The target was a DUF7831 domain-containing protein.

Target sequence: MITFQKFITRSDLRANPDKVYVFGDNVQRSGLGGQAKEMRGEPNAIGVVTKWAPSLAPRAFFDDTAACKMLVERDLLKVQQALDHGKTVVVPTDGIGTGLARLHIVAPNLDRFIKDWFKGRASTKTEITWRRSA

Starting binder sequence: NNEDILAKLGNKIKSKKSKKLLKKFAKDFVFPSKKILKDFAKGFLRVYGGDDDDDDVDDLFAA

This is the structural model for those sequences.
Amino acid sequence: MITFQKFITRSDLRANPDKVYVFGDNVQRSGLGGQAKEMRGEPNAIGVVTKWAPSLAPRAFFDDTAACKMLVERDLLKVQQALDHGKTVVVPTDGIGTGLARLHIVAPNLDRFIKDWFKGRASTKTEITWRRSA
Amino acid sequence: NNEDILAKLGNKIKSKKSKKLLKKFAKDFVFPSKKILKDFAKGFLRVYGGDDDDDDVDDLFAA
Repeated sequence: MITFQKFITRSDLRANPDKVYVFGDNVQRSGLGGQAKEMRGEPNAIGVVTKWAPSLAPRAFFDDTAACKMLVERDLLKVQQALDHGKTVVVPTDGIGTGLARLHIVAPNLDRFIKDWFKGRASTKTEITWRRSA
Repeated sequence: NNEDILAKLGNKIKSKKSKKLLKKFAKDFVFPSKKILKDFAKGFLRVYGGDDDDDDVDDLFAA
């Protein structure tokens, strides 16, 4: 089941070890910018890469190449595996890649793909769960 | 093939930390096409390759 939460804190992750939290990451998987500030290092956090490096330099940003999409998809597989194991997955309400990664500017097609990926799974899981409990 | 190209890419990387990151990709990641591997190598070298390697991605595919 996918849920959305606007303000995610490290205390939330520690209080809910049975939930999985998603944050925007970089290929180096380092730094405490943006969403990673509250989530990196926790055992129940999944980083989905949206940048090459933890930097604001123009070269660190993703673009709409197939390579960047593949890097995102590899990490989304980890999120899918959590969903397949029946975990609750908590996603920032603004999505991933919308802050320091600026995907809506530098990679608009990738940004839309990520948003559609989460939206599609939120609707499907909610519908299936409701009908099964009936 | 992907392993040979990624090994040549690693030889262009001067930082031990960045070589380690690249080796992780070489072990765990299969690129579905030469175009995608080229796009990845270009992006990786841009960020981690140092100043003198930005334009030499095509040399990785010459062999």

Every structure and every effect on binding described here was computed rather than measured.

When V47P+Y48F was introduced into the starting binder, predicted binding declined. Neither design could be placed reliably on the target, so contacts offered no explanation. Proline may have disturbed the binder's third helix, and phenylalanine lacks tyrosine's hydroxyl, but the two effects were not separated. The starting design remained the baseline, the best design so far.

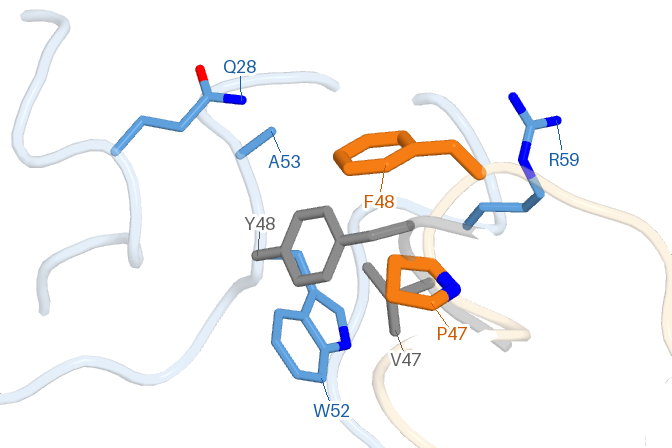
V47P+Y48F near target Q28, W52, A53 and R59, with the old binder laid onto the new pose, old side chains in gray, new ones in orange and target residues in blue. Here and below, any dashes link polar atoms that lie close in one sampled model; a bond that most other predictions lack is treated as absent in the text.

With F25L, the binder was expected to bind better, and this variant became the baseline. It now had a defined position on the target, with L25 in its second helix resting against target V27. Leucine is still hydrophobic but smaller and more flexible than phenylalanine, which may have let the helix settle.

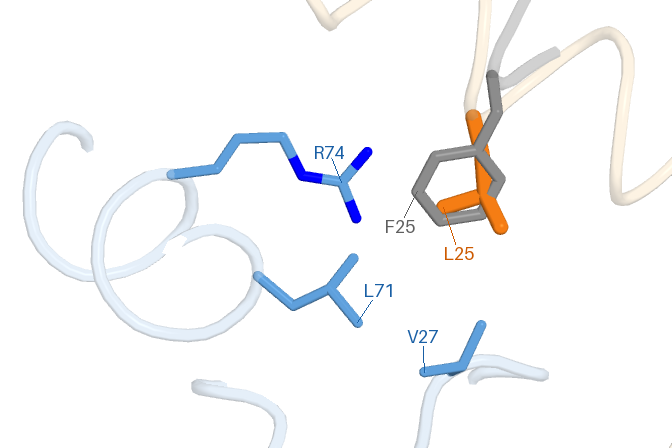
F25L beside target V27, L71 and R74.

Following G10E+F29L+D53P, the modelled complex showed improved binding, and all three mutations were kept. Binder F29 had touched target M70, L71 and R74, whereas L29 met only the hydrophobic M70 and L71. Binder D39 also came against target T65. Positions 10 and 53 had no consistent target contact before or after, although an indirect contribution from either remained possible.

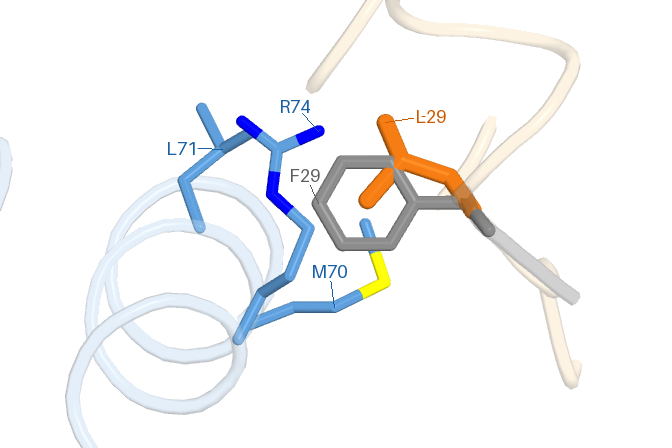
F29L facing target M70, L71 and R74.

Predicted affinity after L21R+L29W+R46K fell sharply relative to the baseline, and the variant was dropped. Binder L21 had lain against target V27 and Q28, L29 against target M70 and L71, and R46 against target R59. Afterward no reliable binding position emerged. The new charge at 21, the bulk at 29 or the shorter side chain at 46 could each have contributed.

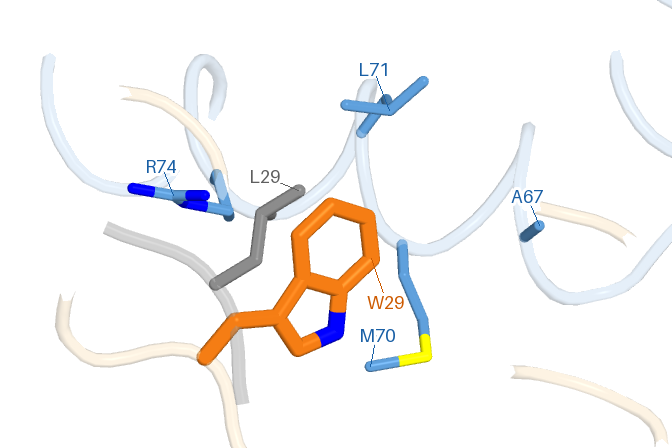
L29W with target A67, M70, L71 and R74.

I36T was computed to be affinity-neutral, so the baseline stood. Threonine touched target A66, A67 and M70 just as isoleucine had, and binder L29 additionally reached target R74. Isoleucine and threonine both branch at the beta carbon, which may explain why the smaller, more polar residue served equally well in the third helix.

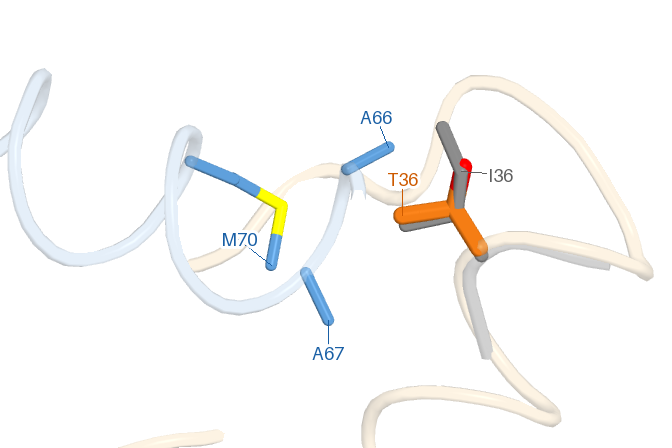
I36T against target A66, A67 and M70.

The predicted affinity conferred by L25W+D28K+Y48S roughly equalled that of the baseline, which was retained. Where binder L25 had met only target V27, tryptophan hydrogen-bonded to the V27 backbone and also spread across target R29, V49, L71 and R74. Binder K28 leaned on target R74, which D28 had only grazed. However, serine gave up the hydrogen bonds from binder Y48 to target Q28 and the W52 backbone. Gains and losses may have cancelled.

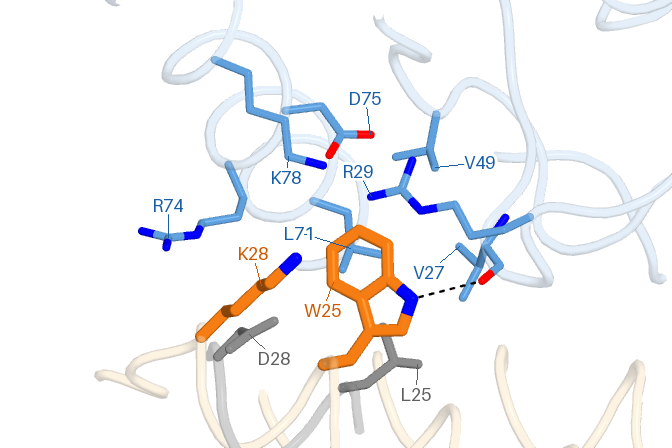
L25W and D28K among target V27, R29, V49, L71 and R74.

When I13A+P32V+I36T entered the baseline, predicted binding improved, and the set was carried forward. Binder T36 kept target A66 and A67 but left M70, while positions 13 and 32 stayed off the interface. The second helix's contacts shifted toward target R74, which gained a backbone hydrogen bond with binder K24 and closer contact with D28, as L25 left target V27. Since I36T alone had been neutral, the loop mutations probably mattered, by themselves or in combination with it.

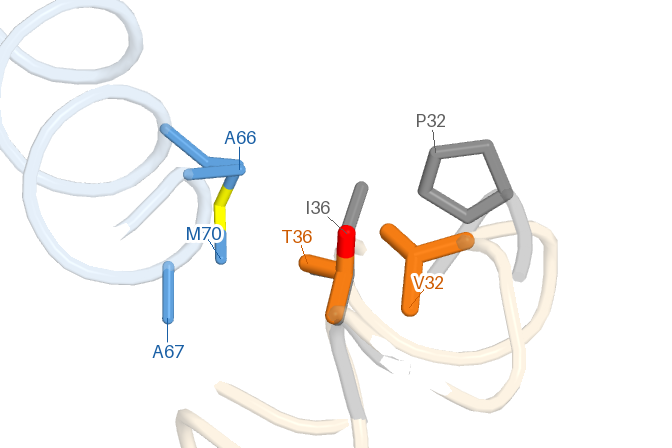
I36T and P32V, shown with target A66, A67 and M70.

With L25I+L29K+V47S, binding was expected to be severely compromised, and the baseline was unchanged. Binder K29 lost leucine's contact with target M70, and position 25 moved from target R74 to L71. Binder V47 had nestled against target W52 and R59, whereas serine offered just a hydrogen bond to the R59 backbone. Lost hydrophobic packing was a plausible cause, though the bond between binder K24 and target R74 also disappeared.

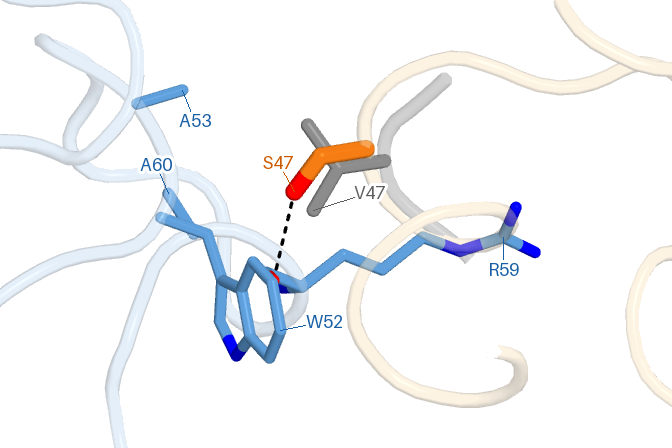
V47S near target W52, A53, R59 and A60.

Following R46E+V47Q, the complex showed greatly impaired binding in the prediction, and neither mutation was kept. Binder R46 had lain along target R59 and made a backbone hydrogen bond with it, but glutamate hardly reached R59 despite its opposite charge. Binder Q47 stayed on target W52 while exchanging R59 for A53, and binder K24 again lost its bond to target R74. Close fit around R59 seemed to matter more than matching charges.

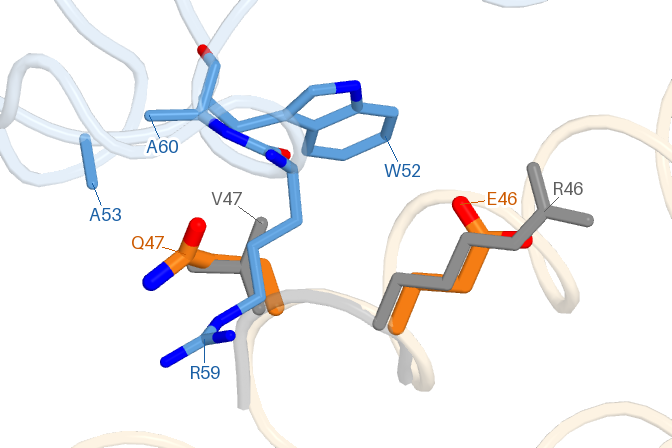
R46E+V47Q alongside target W52, A53, R59 and A60.

Computed affinity after F44R dropped far below the baseline, so phenylalanine stayed. Binder F44, in the third helix, had rested on target W52, and with arginine there the binder could no longer be placed with confidence. This single mutation suggested that the tryptophan needed an aromatic or hydrophobic partner, a role that a flexible, charged side chain filled poorly.

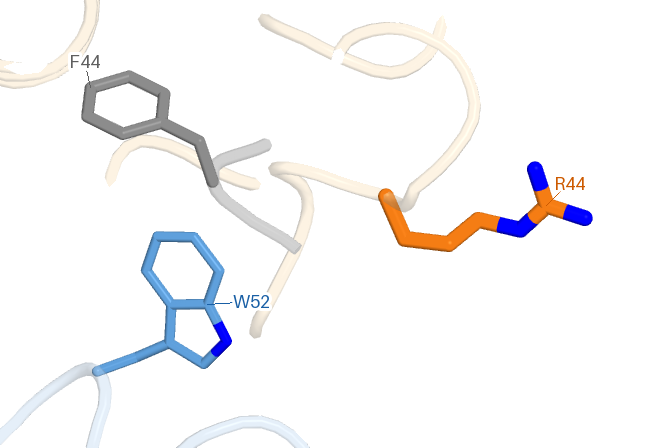
F44R beside target W52, with the variant laid onto the earlier design's pose.

L25R+D28M+F40G was predicted to be strongly affinity-reducing and was discarded. Binder L25 and D28 had both contacted target R74, the aspartate through a salt bridge, while binder F40 had spanned target W52 and L71. The variant had no dependable binding geometry. It put a positive charge near R74, removed that residue's acidic partner and replaced a ring with helix-weakening glycine, any of which might have hurt.

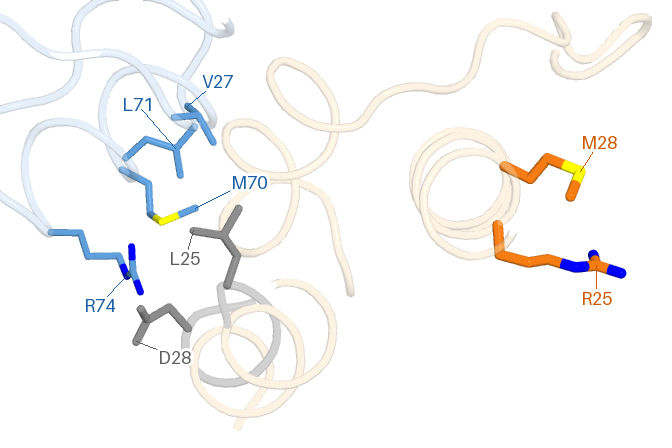
L25R and D28M near target V27, M70, L71 and R74, overlaid on the earlier design's pose.

The modelled affinity conferred by K24R+F40Q trailed the baseline by a wide margin, and the pair was rejected. Binder K24's backbone hydrogen bond with target R74 and F40's packing against target W52 and L71 gave way to an uncertain arrangement. Because arginine preserves lysine's charge, swapping the ring for a polar amide was the likelier cause, although F40Q was never tested alone.

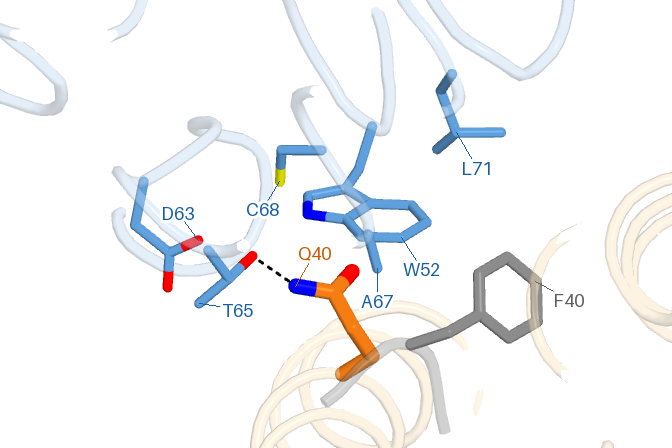
F40Q surrounded by target W52, T65, A67, C68 and L71.

When D28E+L29Y+K34R was introduced, predicted binding declined, leaving the baseline in place. Binder Y29 reached beyond target M70 to L71 and R74 and hydrogen-bonded to the L71 backbone, while position 34 remained out of contact. But E28 did not keep the salt bridge to target R74, binder F40 left target L71, and binder K24 traded its bond with R74 for a spot near the like-charged target R29. The larger side chains may have displaced more useful contacts.

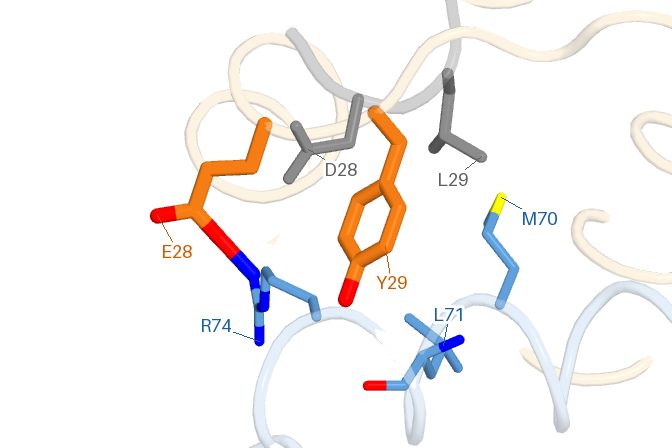
L29Y and D28E facing target M70, L71 and R74.

With K24W+D39V+Y48T, binding was expected to suffer badly, and the mutations were not adopted. Binder K24 had bonded to target R74, D39 had touched target T65, and Y48 had met target Q28 and hydrogen-bonded to the W52 backbone. With all three changed, no trustworthy arrangement remained, and the loss could not be assigned to any one of them.

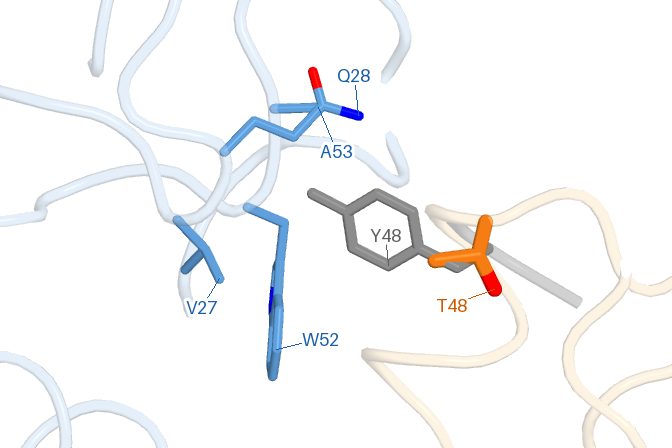
Y48T near target V27, Q28, W52 and A53, overlaid on the earlier design's pose.

Following D52K+A63S, the modelled complex showed improved binding, and this variant became the baseline. Neither of these binder loop positions held a consistent target contact before or after, so contacts did not explain the gain. One possibility was that lysine eased repulsion within the binder's aspartate-rich stretch.

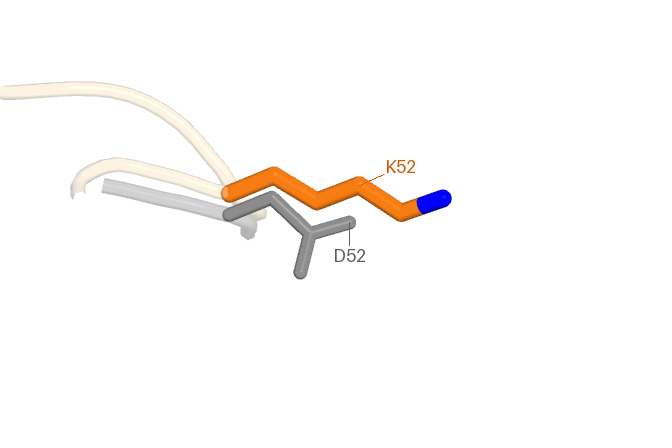
D52K in the binder, with no target residue close enough to be drawn.

Predicted affinity after Y48I decreased steeply, and tyrosine was retained. Binder Y48 had hydrogen-bonded to the backbone of target W52, whereas isoleucine merely brushed target Q28. Binder F44 also lost its contact with target W52. A shorter, branched side chain with no hydroxyl probably changed how this end of the third helix sat on the target.

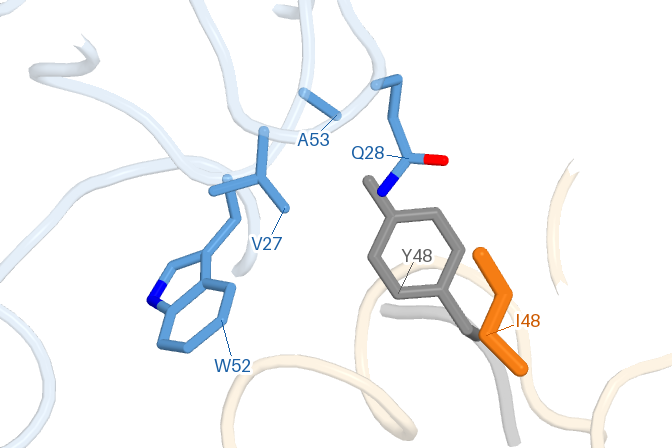
Y48I with target V27, Q28, W52 and A53.

L9I+L21D+L60I was computed to be affinity-enhancing and was carried forward. Binder L21 had rested on target V27, while aspartate only skimmed target Q28, and positions 9 and 60 stayed out of contact. Elsewhere, binder L25 gained target L71 and binder V47 gained target A53, so better hydrophobic packing may have helped. Binder Y48 lost its hydrogen bond to target W52, suggesting that this bond was not tyrosine's whole contribution.

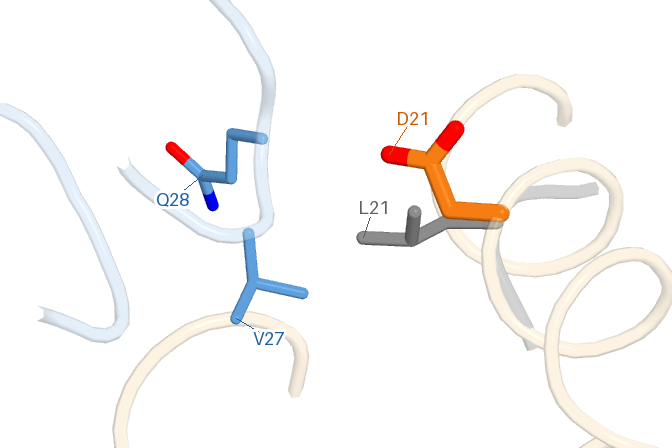
L21D beside target V27 and Q28.

The predicted affinity conferred by G43F fell far short of the baseline, so glycine stayed. Binder G43, in the third helix, had just grazed target W52, and the phenylalanine variant had no well-defined position on the target. Glycine probably left room for the tryptophan to approach the helix, space that an added ring would have blocked.

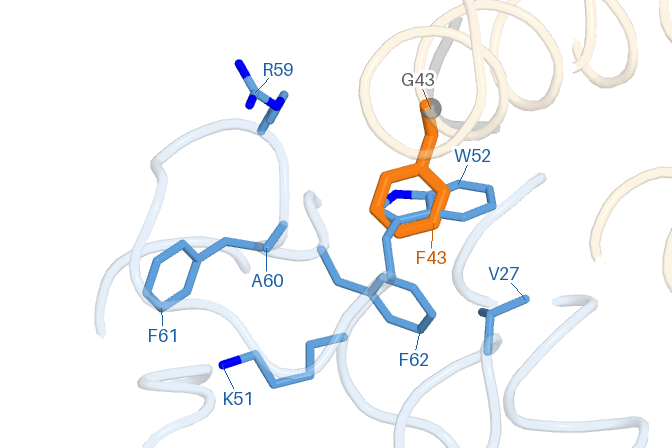
G43F near target K51, W52, R59 and F61, with the variant laid onto the earlier design's pose.

The best design overall was the one produced by L9I+L21D+L60I, which also carried F25L, G10E+F29L+D53P, I13A+P32V+I36T and D52K+A63S. It was predicted to bind far better than the starting binder, through a confidently modelled interface.

Final binder sequence: NNEDILAKIENKAKSKKSKKDLKKLAKDLVFVSKKTLKDFAKGFLRVYGGDKPDDDVDDIFAS

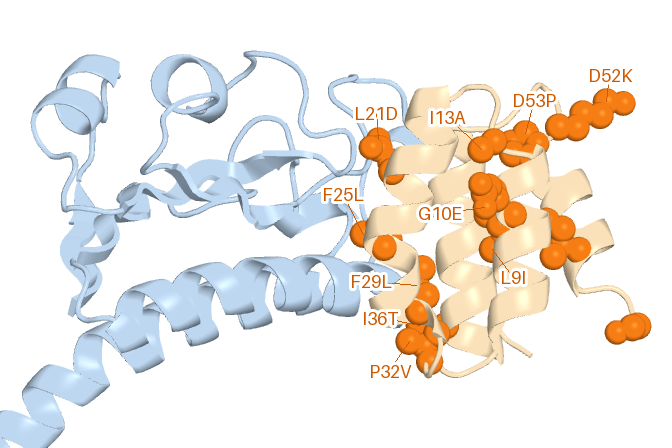
The whole final complex, with the target in pale blue, the binder in pale orange and side chains that differ from the start as orange spheres.

The predictions favored a binder that gripped this target with its second and third helices. On the third, they favored aromatic F40 and F44 and compact, hydrophobic V47 around target W52, with G43 apparently leaving room for it. Binder R46 lay along target R59, and Y48 reached target Q28. Binder D39 touched target T65, and either isoleucine or threonine served at position 36, against target A66 and A67. On the second helix, the favored design had leucines at 25 and 29 over target M70, L71 and R74, with R74 also held by a salt bridge from binder D28 and a backbone hydrogen bond with K24.

The clearest things to avoid, each predicted from a single mutation, were a bulky ring at binder position 43, arginine at 44 and isoleucine at 48, although serine at 48 was tolerated alongside L25W+D28K. Combined mutations argued more tentatively against removing the ring at 40, placing polar residues or proline at 47, replacing R46, or putting large aromatic or charged residues at 29. Added hydrogen bonds and complementary charges did not by themselves ensure better predicted binding, and positions away from the interface were also worth varying.